# Fitting a minibinder to an SMI1/KNR4 family protein

How do you cover a greasy patch that has charged groups all around it? This site on an SMI1/KNR4 family protein from Bacillaceae sets leucines and aromatic rings among acidic side chains and the exposed backbone of a glycine-containing loop. Burying the hydrocarbon is favorable, but polar groups that lose their water need new partners.

Every structure and effect reported here rests on a computer model's assessment of the interface, not on measurement.

Target sequence: MAKTEAFTDAIYDAIDEADGLKDGREWMLNRAGKLGIKNHVEEFGNEFEASFQEFEGWLTTLLTEKKPPASLEAINFALYETADTISLYVAGAEEWDEEGDWALAKDYAPLSVEPYFPVYKPIYQLLEDHLPAGLFLGTATIIIFVKEFVSRHGELFPDGVILGAGFDGGDVYDFMELN

Starting binder sequence: MSEKERFIEVLIEVLEERGGIDVEKVREKAEKKFAEDDNLSLMILIAGRILIKDYGVEPKDVQEIKRKVRRRLQ

A model of the two together, with the target as the first chain:
């Protein structure tokens, strides 16, 4: 089991290296092996693509019905724990900043039915067993999902917006800037 | 004062202002759960977990508590 810093570094590596749904899944499984969490991710790998399908449908509906204003500079994909699982919300900020304070902004905060994705189960189990590992698995998964979503549906976002992901209240990881 | 001690004091201040929770039990749980070398991000997330799992605070209220704690530590 790797140290906390290695899991944080792996999130940054996902930003640079993990592209595409199938390639991103394989990247995640390979990196999980290097981080010493291979036993925790077998079920995760099986649920990855099905979870993206649910994510894609949900996010398409959300952005279509509650269009982000053109004035937004950044949009955060925030994971959070509940009593027995995790969930996700989308929020946007009119002003981005280097400190990451923008990630708590709610200048765009669409109300929606929060998704349950099959990968949530193994991610939550890992969060309970080793918080830094679960933060990696969850955050990198959302980064990969949003990267794939942008490749298919990038026009649903405002031009020039910065995309970030992370667990709510923790660090935000800026992973993409749209043109 | 250590970063851990500073964080816990700020957390307790925010929770006292909110009311409705036994802040001394939260302090005890936080002292036990935080590692000595946990960074701010980890302490915020562990604090959130304590509030949800042990005290039944709703996730959206936990978000507001986290935001207040973060801003006070700046």
């Amino acid at each position: 089991m790797a140290k906390t810093e290695a899991f944080t570094d792996a999130i940054y590596d996902a930003i640079d290296e993990a592209d595409g749904l199938k390639d991103g899944r394989e990247w995640m499984l390979n990196r999980a092996g290097k981080l010493g969490i291979k036993n925790h991710v077998e079920e995760f790998g099986n649920e990855f693509e099905a979870s993206f399908q649910e994510f894609e449908g949900w996010l398409t509906t959300l952005l279509t019905e509650k269009k982000p204003p053109a004035s937004l500079e950044a949009i955060n994909f925030a994971l959070y724990e509940t009593a027995d699982t995790i969930s996700l919300y989308v929020a946007g900020a009119e002003e981005w900043d280097e400190e990451g304070d923008w990630a708590l902004a709610k200048d765009y905060a669409p109300l929606s039915v929060e998704p349950y994705f099959p990968v949530y189960k193994p991610i939550y189990q890992l969060l309970e067993d080793h918080l830094p590992a679960g933060l990696f698995l969850g955050t990198a998964t959302i980064i990969i999902f949003v990267k794939e979503f942008v490749s298919r549906h990038g026009e649903l976002f405002p031009d020039g917006v910065i995309l970030g992901a992370g667990f709510d209240g923790g660090d935000v990881y800026d992973f993409m800037e749209l043109n | 004062m250590s970063e851990k001690e500073r964080f816990i004091e700020v957390l307790i201040e925010v929770l006292e202002e909110r009311g409705g929770i036994d802040v001394e039990k939260v302090r005890e749980k936080a002292e036990k759960k935080f590692a000595e070398d946990d960074n701010l991000s980890l302490m915020i997330l562990i604090a959130g977990r304590i509030l949800i799992k042990d005290y039944g605070v709703e996730p959206k209220d936990v978000q507001e508590i986290k935001r207040k704690v973060r801003r006070r530590l700046q």

The 74-residue binder meets the site mainly with its third and fourth helices. Each trial mutates the parent sequence, meaning the best design so far, and is compared with it.

## Trial 1: Binder positions 45 and 59

Mutating leucine 45 to arginine and proline 59 to leucine makes the design far less likely to bind, by the model. In the parent sequence, Leu45 rests against target Leu135 and Phe167, and Pro59 against target Tyr80 and Thr82. The variant cannot be placed reliably, so its contacts are unknown. Forcing a charge into a hydrophobic patch is a plausible cause, but either mutation could contribute.

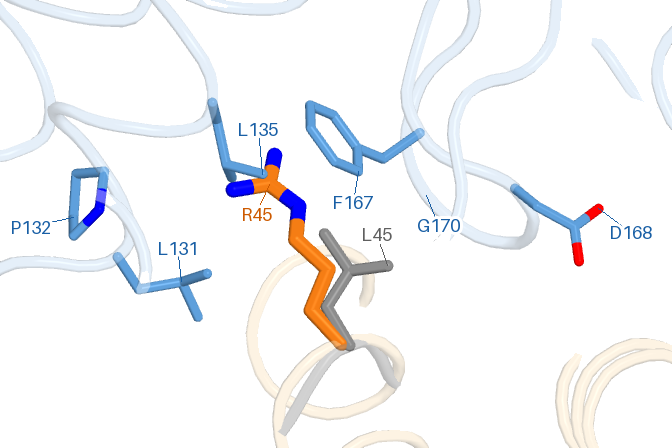
Leucine 45 (gray) to arginine (orange), with the variant laid onto the earlier pose and target residues, including Leu131, Leu135 and Phe167, in blue. Dashes in these pictures mark polar contacts in a single prediction; the text counts only contacts that most of the models share.

## Trial 2: Binder positions 44 and 63

Isoleucine 44 to tyrosine, with glutamine 63 to serine, leaves the predicted chance of binding about the same. The tyrosine extends position 44's contact from target Gly169 to Gly170 as well. The short serine keeps glutamine's hydrogen bond to target Asp168 but loses those to Tyr89 and Lys106. These changes may be minor, or may cancel.

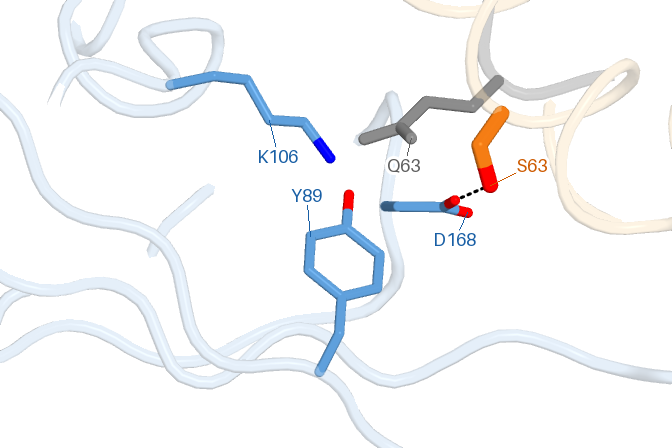
Glutamine 63 to serine, beside target Tyr89, Lys106 and Asp168.

## Trial 3: Binder position 42

With leucine 42 changed to tryptophan, the model finds binding about as likely as before. The large ring leaves target Leu131 and lies against Thr4 and Pro132, apparently trading one packing surface for another of similar worth.

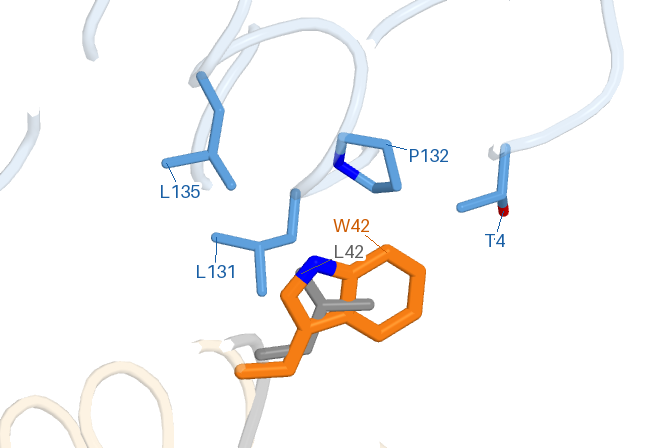
Leucine 42 to tryptophan, with target Thr4, Leu131, Pro132 and Leu135.

## Trial 4: Binder position 41

Serine 41 to threonine gives a design that is more likely to bind, by the model. Like serine, this third-helix threonine sits against target Gly170 and hydrogen bonds to the backbone of Asp171, but it also bonds to that aspartate's side chain. Elsewhere, binder Leu45 gains contact with target Leu131. The added methyl group may help hold the hydroxyl in a useful orientation. This variant becomes the parent sequence.

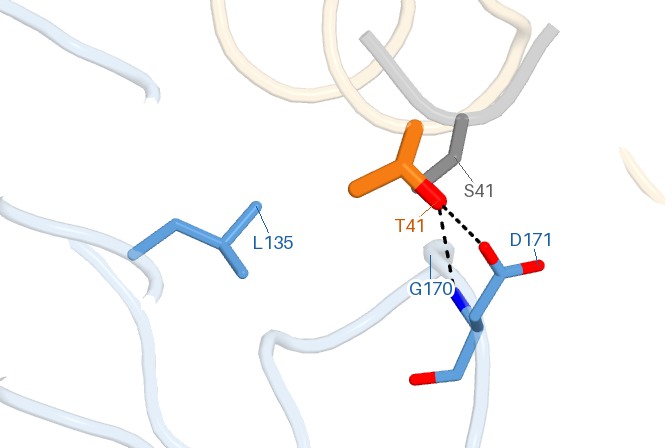
Serine 41 to threonine, near target Leu135, Gly170 and Asp171.

## Trial 5: Binder position 74

Changing glutamine 74 to arginine makes no real difference to the predicted likelihood of binding. This last residue of the binder hydrogen bonds to target Asp101 in the starting design, but here neither glutamine nor arginine holds a lasting contact.

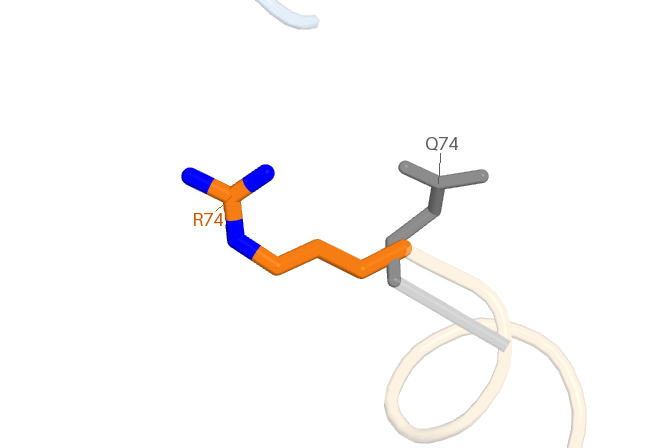
Glutamine 74 to arginine, with no target residue close enough to draw.

## Trial 6: Binder position 38

Aspartate 38 to glutamate leaves the design about as likely to bind, by the model. The mutation lengthens a loop side chain while keeping its charge, and neither version settles against the target.

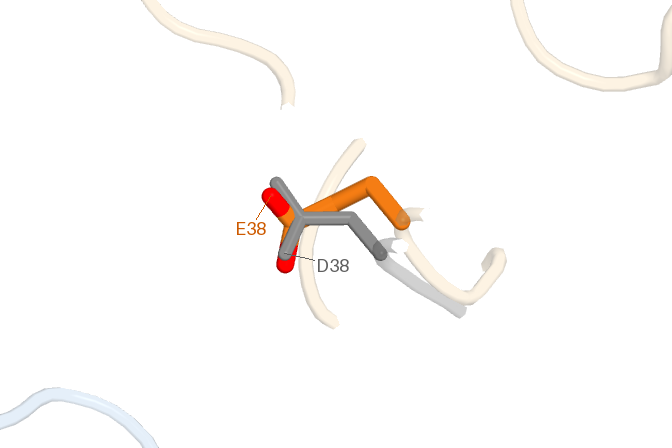
Aspartate 38 to glutamate, with no target residue near enough to show.

## Trial 7: Binder position 49

When arginine 49 goes to valine, predicted binding becomes far less likely. From the third helix, arginine forms a salt bridge with target Glu81 and a hydrogen bond to the backbone of Leu127. Valine, short and nonpolar, can do neither and only grazes Glu81. Binder Leu45 also loses target Leu135. Binder Lys66 picks up salt bridges to target Glu81 and Asp168, but these evidently do not compensate.

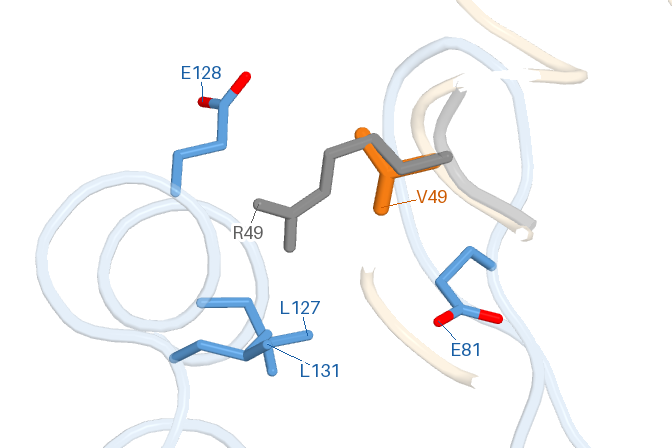
Arginine 49 to valine, with target Glu81, Leu127, Glu128 and Leu131.

## Trial 8: Binder positions 52 and 67

Isoleucine 52 to valine and arginine 67 to alanine together leave the modelled odds of binding essentially level. Valine keeps isoleucine's contacts with target Thr82 and Ala83. Alanine gives up most of arginine's packing against target Leu104, but also removes a positive charge near target Lys106, so relief from repulsion may offset the loss.

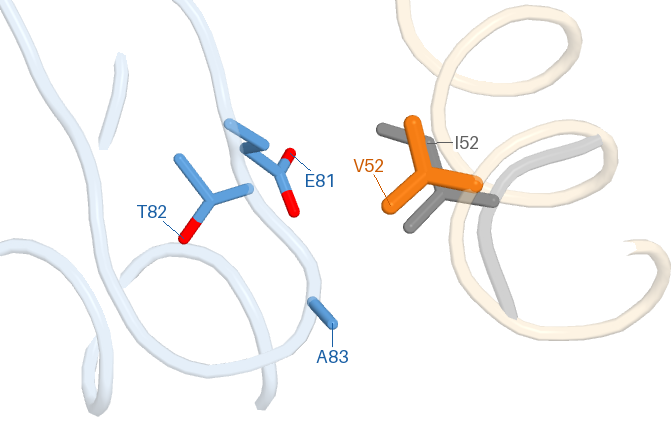
Isoleucine 52 to valine, beside target Glu81, Thr82 and Ala83.

## Trial 9: Binder position 52

Isoleucine 52 to valine, now alone, is about as likely to bind as the parent sequence, by the model. Both branched side chains cover target Thr82 and Ala83, so isoleucine's extra carbon seems dispensable. This also suggests that the alanine in the previous trial has little net effect.

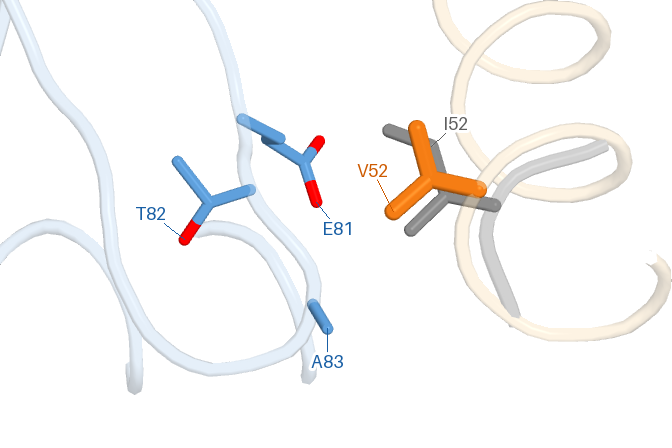
Isoleucine 52 to valine, with target Glu81, Thr82 and Ala83 drawn.

## Trial 10: Binder positions 63 and 71

After glutamine 63 to isoleucine and arginine 71 to lysine, the model judges binding more likely. Isoleucine keeps glutamine's packing against target Tyr89 and Asp168 and adds Tyr80, while lysine lies on target Leu104 as arginine does. Along the same fourth helix, binder Glu64 and Lys66 gain salt bridges to target Lys106 and Asp168 respectively, though binder Arg70 loses its bridge to target Asp171.

A hydrocarbon side chain against tyrosine rings is an appealing explanation, but neither mutation is tested alone. Both join Thr41 in the parent sequence.

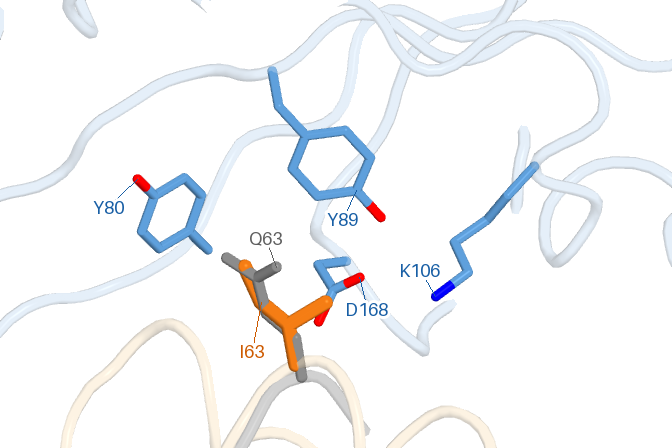
Glutamine 63 to isoleucine, among target Tyr80, Tyr89, Lys106 and Asp168.

## Trial 11: Binder positions 49 and 66

Arginine 49 to histidine, paired with lysine 66 to alanine, lowers the predicted chance of binding. Histidine still reaches target Glu81, but with a hydrogen bond in place of the salt bridge, and it misses the backbone of Leu127. Alanine gives up lysine's salt bridge and backbone hydrogen bond to target Asp168. Binder Lys53 also loses its bridge to target Glu128. Both mutations remove positive charge from an acidic neighborhood, so they may share the cost.

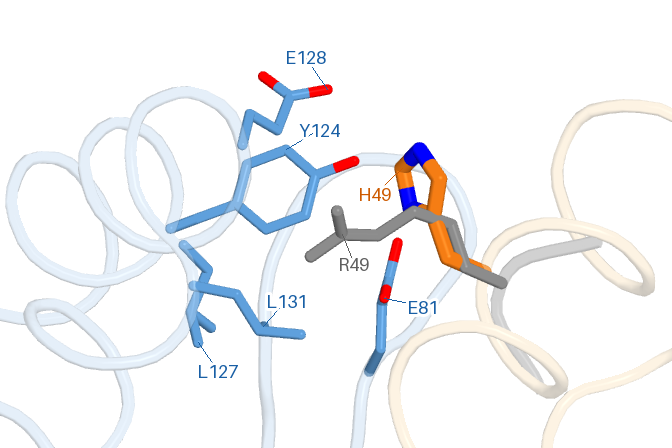
Arginine 49 to histidine, near target Glu81, Tyr124, Leu127 and Glu128.

## Trial 12: Binder positions 49 and 53

With arginine 49 mutated to glutamine and lysine 53 to histidine, the design is far less likely to bind, by the model. The binder adopts a different pose. Gln49 only brushes target Glu81, Phe167 and Asp168, while His53 meets target Tyr80 and Asp168 instead of lysine's partners, Tyr124 and Glu128. The original salt bridges probably help set where the third helix lies.

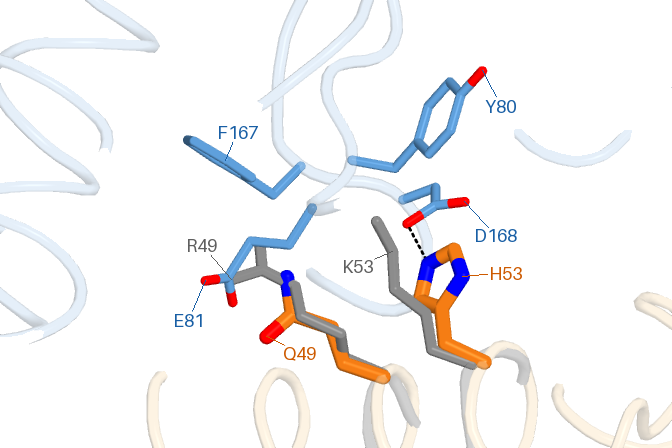
Arginine 49 to glutamine and lysine 53 to histidine, with the old binder laid onto the new pose by target Tyr80, Glu81, Phe167 and Asp168.

## Trial 13: Binder positions 60 and 74

Lysine 60 to glutamate plus glutamine 74 to arginine hardly moves the computed likelihood of binding. Position 60 loses only a glancing contact with target Glu114. Arg74 replaces glutamine's hydrogen bond to target Asp101 with packing and a salt bridge, which may be worth little at a mobile chain end.

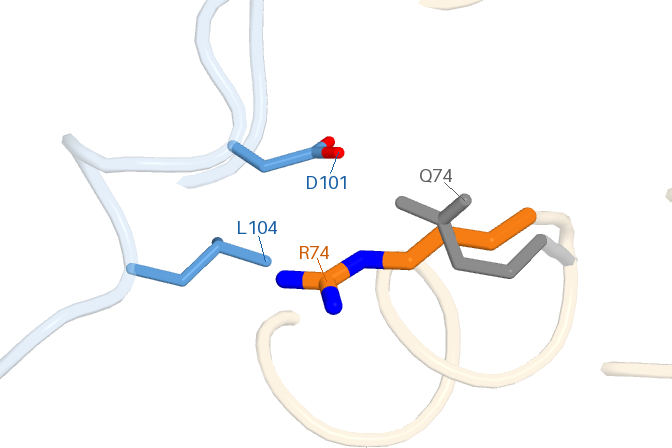
Glutamine 74 to arginine, beside target Asp101 and Leu104.

## Trial 14: Binder position 66

Mutating lysine 66 to glutamine makes binding less likely in the model. Lysine lies along target Asp168, pairing with its charge and hydrogen bonding to its backbone, whereas neutral glutamine just rests on Gly169. Other contacts slip too, including binder Ile63 on target Tyr89. This single mutation shows that Lys66 matters to the prediction, probably through its charge and reach.

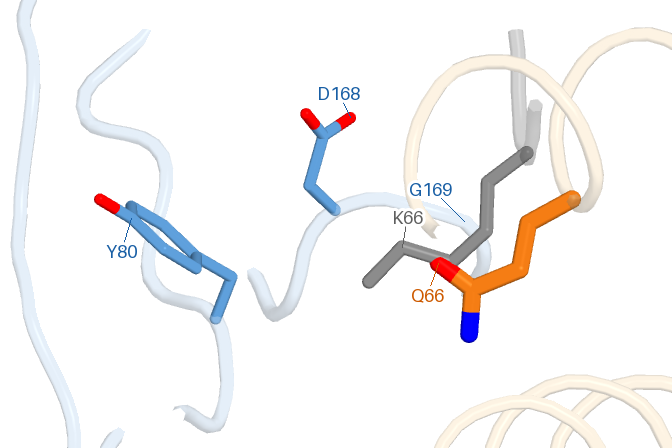
Lysine 66 to glutamine, with target Tyr80, Asp168 and Gly169.

## Trial 15: Binder positions 52 and 63

Isoleucine 52 to tyrosine and isoleucine 63 to histidine yield a design predicted to be far less likely to bind. Tyrosine leaves target Ala83 for Glu81, hydrogen bonding to its backbone. Histidine bonds to target Asp168 but loses Tyr80. Binder Pro59 comes away from target Thr82, and binder Glu64 from target Lys106. The rings may fit poorly despite their new hydrogen bonds, though their separate effects are unknown.

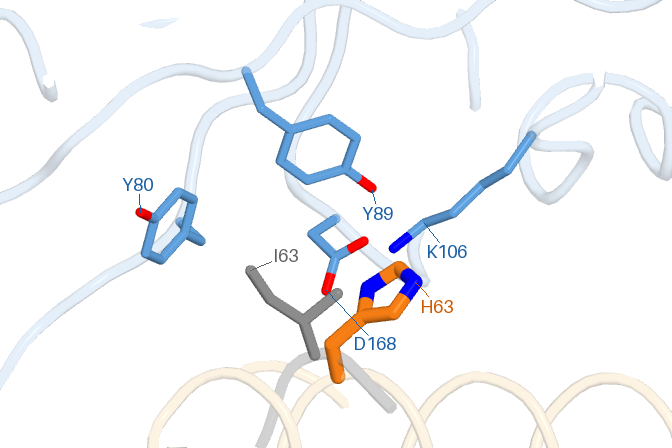
Isoleucine 63 to histidine, among target Tyr80, Tyr89, Lys106 and Asp168.

## Trial 16: Binder position 70

Arginine 70 to glutamate sharply cuts the modelled chance of binding. Arginine lies against target Leu104 and Gly169 and donates hydrogen bonds to the backbone of Gly169 and Gly170. Glutamate cannot donate these and retains only the packing on Gly169. Binder Thr41 also loses its bonds to target Asp171. A negative charge is probably unwelcome beside this aspartate-flanked loop.

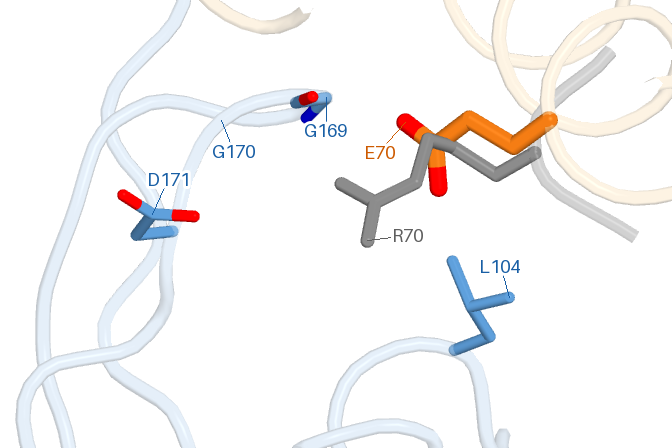
Arginine 70 to glutamate, near target Leu104, Gly169, Gly170 and Asp171.

## Trial 17: Binder position 42

Changing leucine 42 to phenylalanine leaves binding about equally likely, by the model. The ring keeps target Leu131 and Pro132 and adds Thr4 and Leu135, while binder Leu45 loses target Leu131. As with tryptophan, extra bulk seems to redistribute packing without improving it.

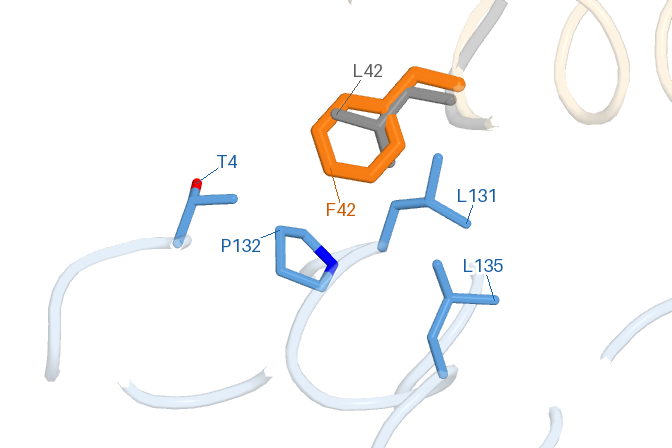
Leucine 42 to phenylalanine, with target Thr4, Leu131, Pro132 and Leu135.

## What this target wants from a binder

The best design comes from trial 10 and carries serine 41 to threonine, glutamine 63 to isoleucine and arginine 71 to lysine. Its interface is confidently predicted, and by the model it is more likely to bind than the starting design.

Final binder sequence: MSEKERFIEVLIEVLEERGGIDVEKVREKAEKKFAEDDNLTLMILIAGRILIKDYGVEPKDVIEIKRKVRKRLQ

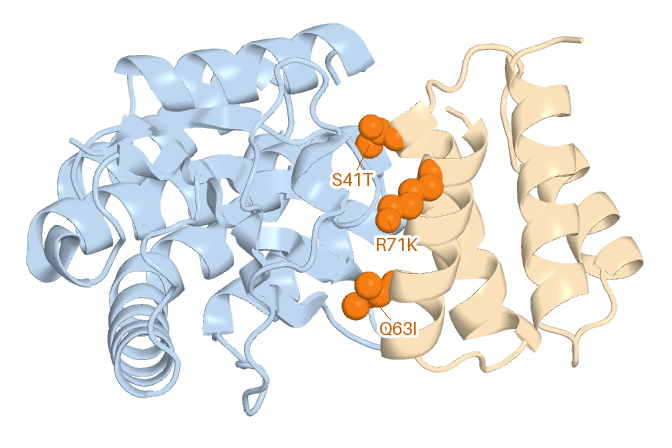
The final complex, with the target pale blue, the binder pale orange and side chains that differ from the start as orange spheres.

The predictions favor long, positive side chains facing the target's acids and exposed backbone. Binder Arg49 pairs with target Glu81, binder Lys66 with target Asp168, and binder Arg70 with the backbone of target Gly169 and Gly170. Single mutations support each of these. Binder Lys53 appears to serve similarly at target Glu128, though it is never changed alone.

They also favor threonine at binder position 41, bonding to target Asp171, and hydrophobic side chains on the nonpolar surfaces: binder Leu45 on target Leu131, Leu135 and Phe167, and binder Ile63 on target Tyr80 and Tyr89. The evidence for those last two comes only from paired mutations. Binder position 42 accepts larger rings, 52 accepts valine, and 38, 60 and 74 tolerate the changes tried.

The changes to avoid, by the model, are removing the positive side chains at binder positions 49 and 66 or reversing the charge at 70. The predictions also disfavor arginine at 45 combined with leucine at 59, and polar rings replacing the branched hydrocarbons at both 52 and 63.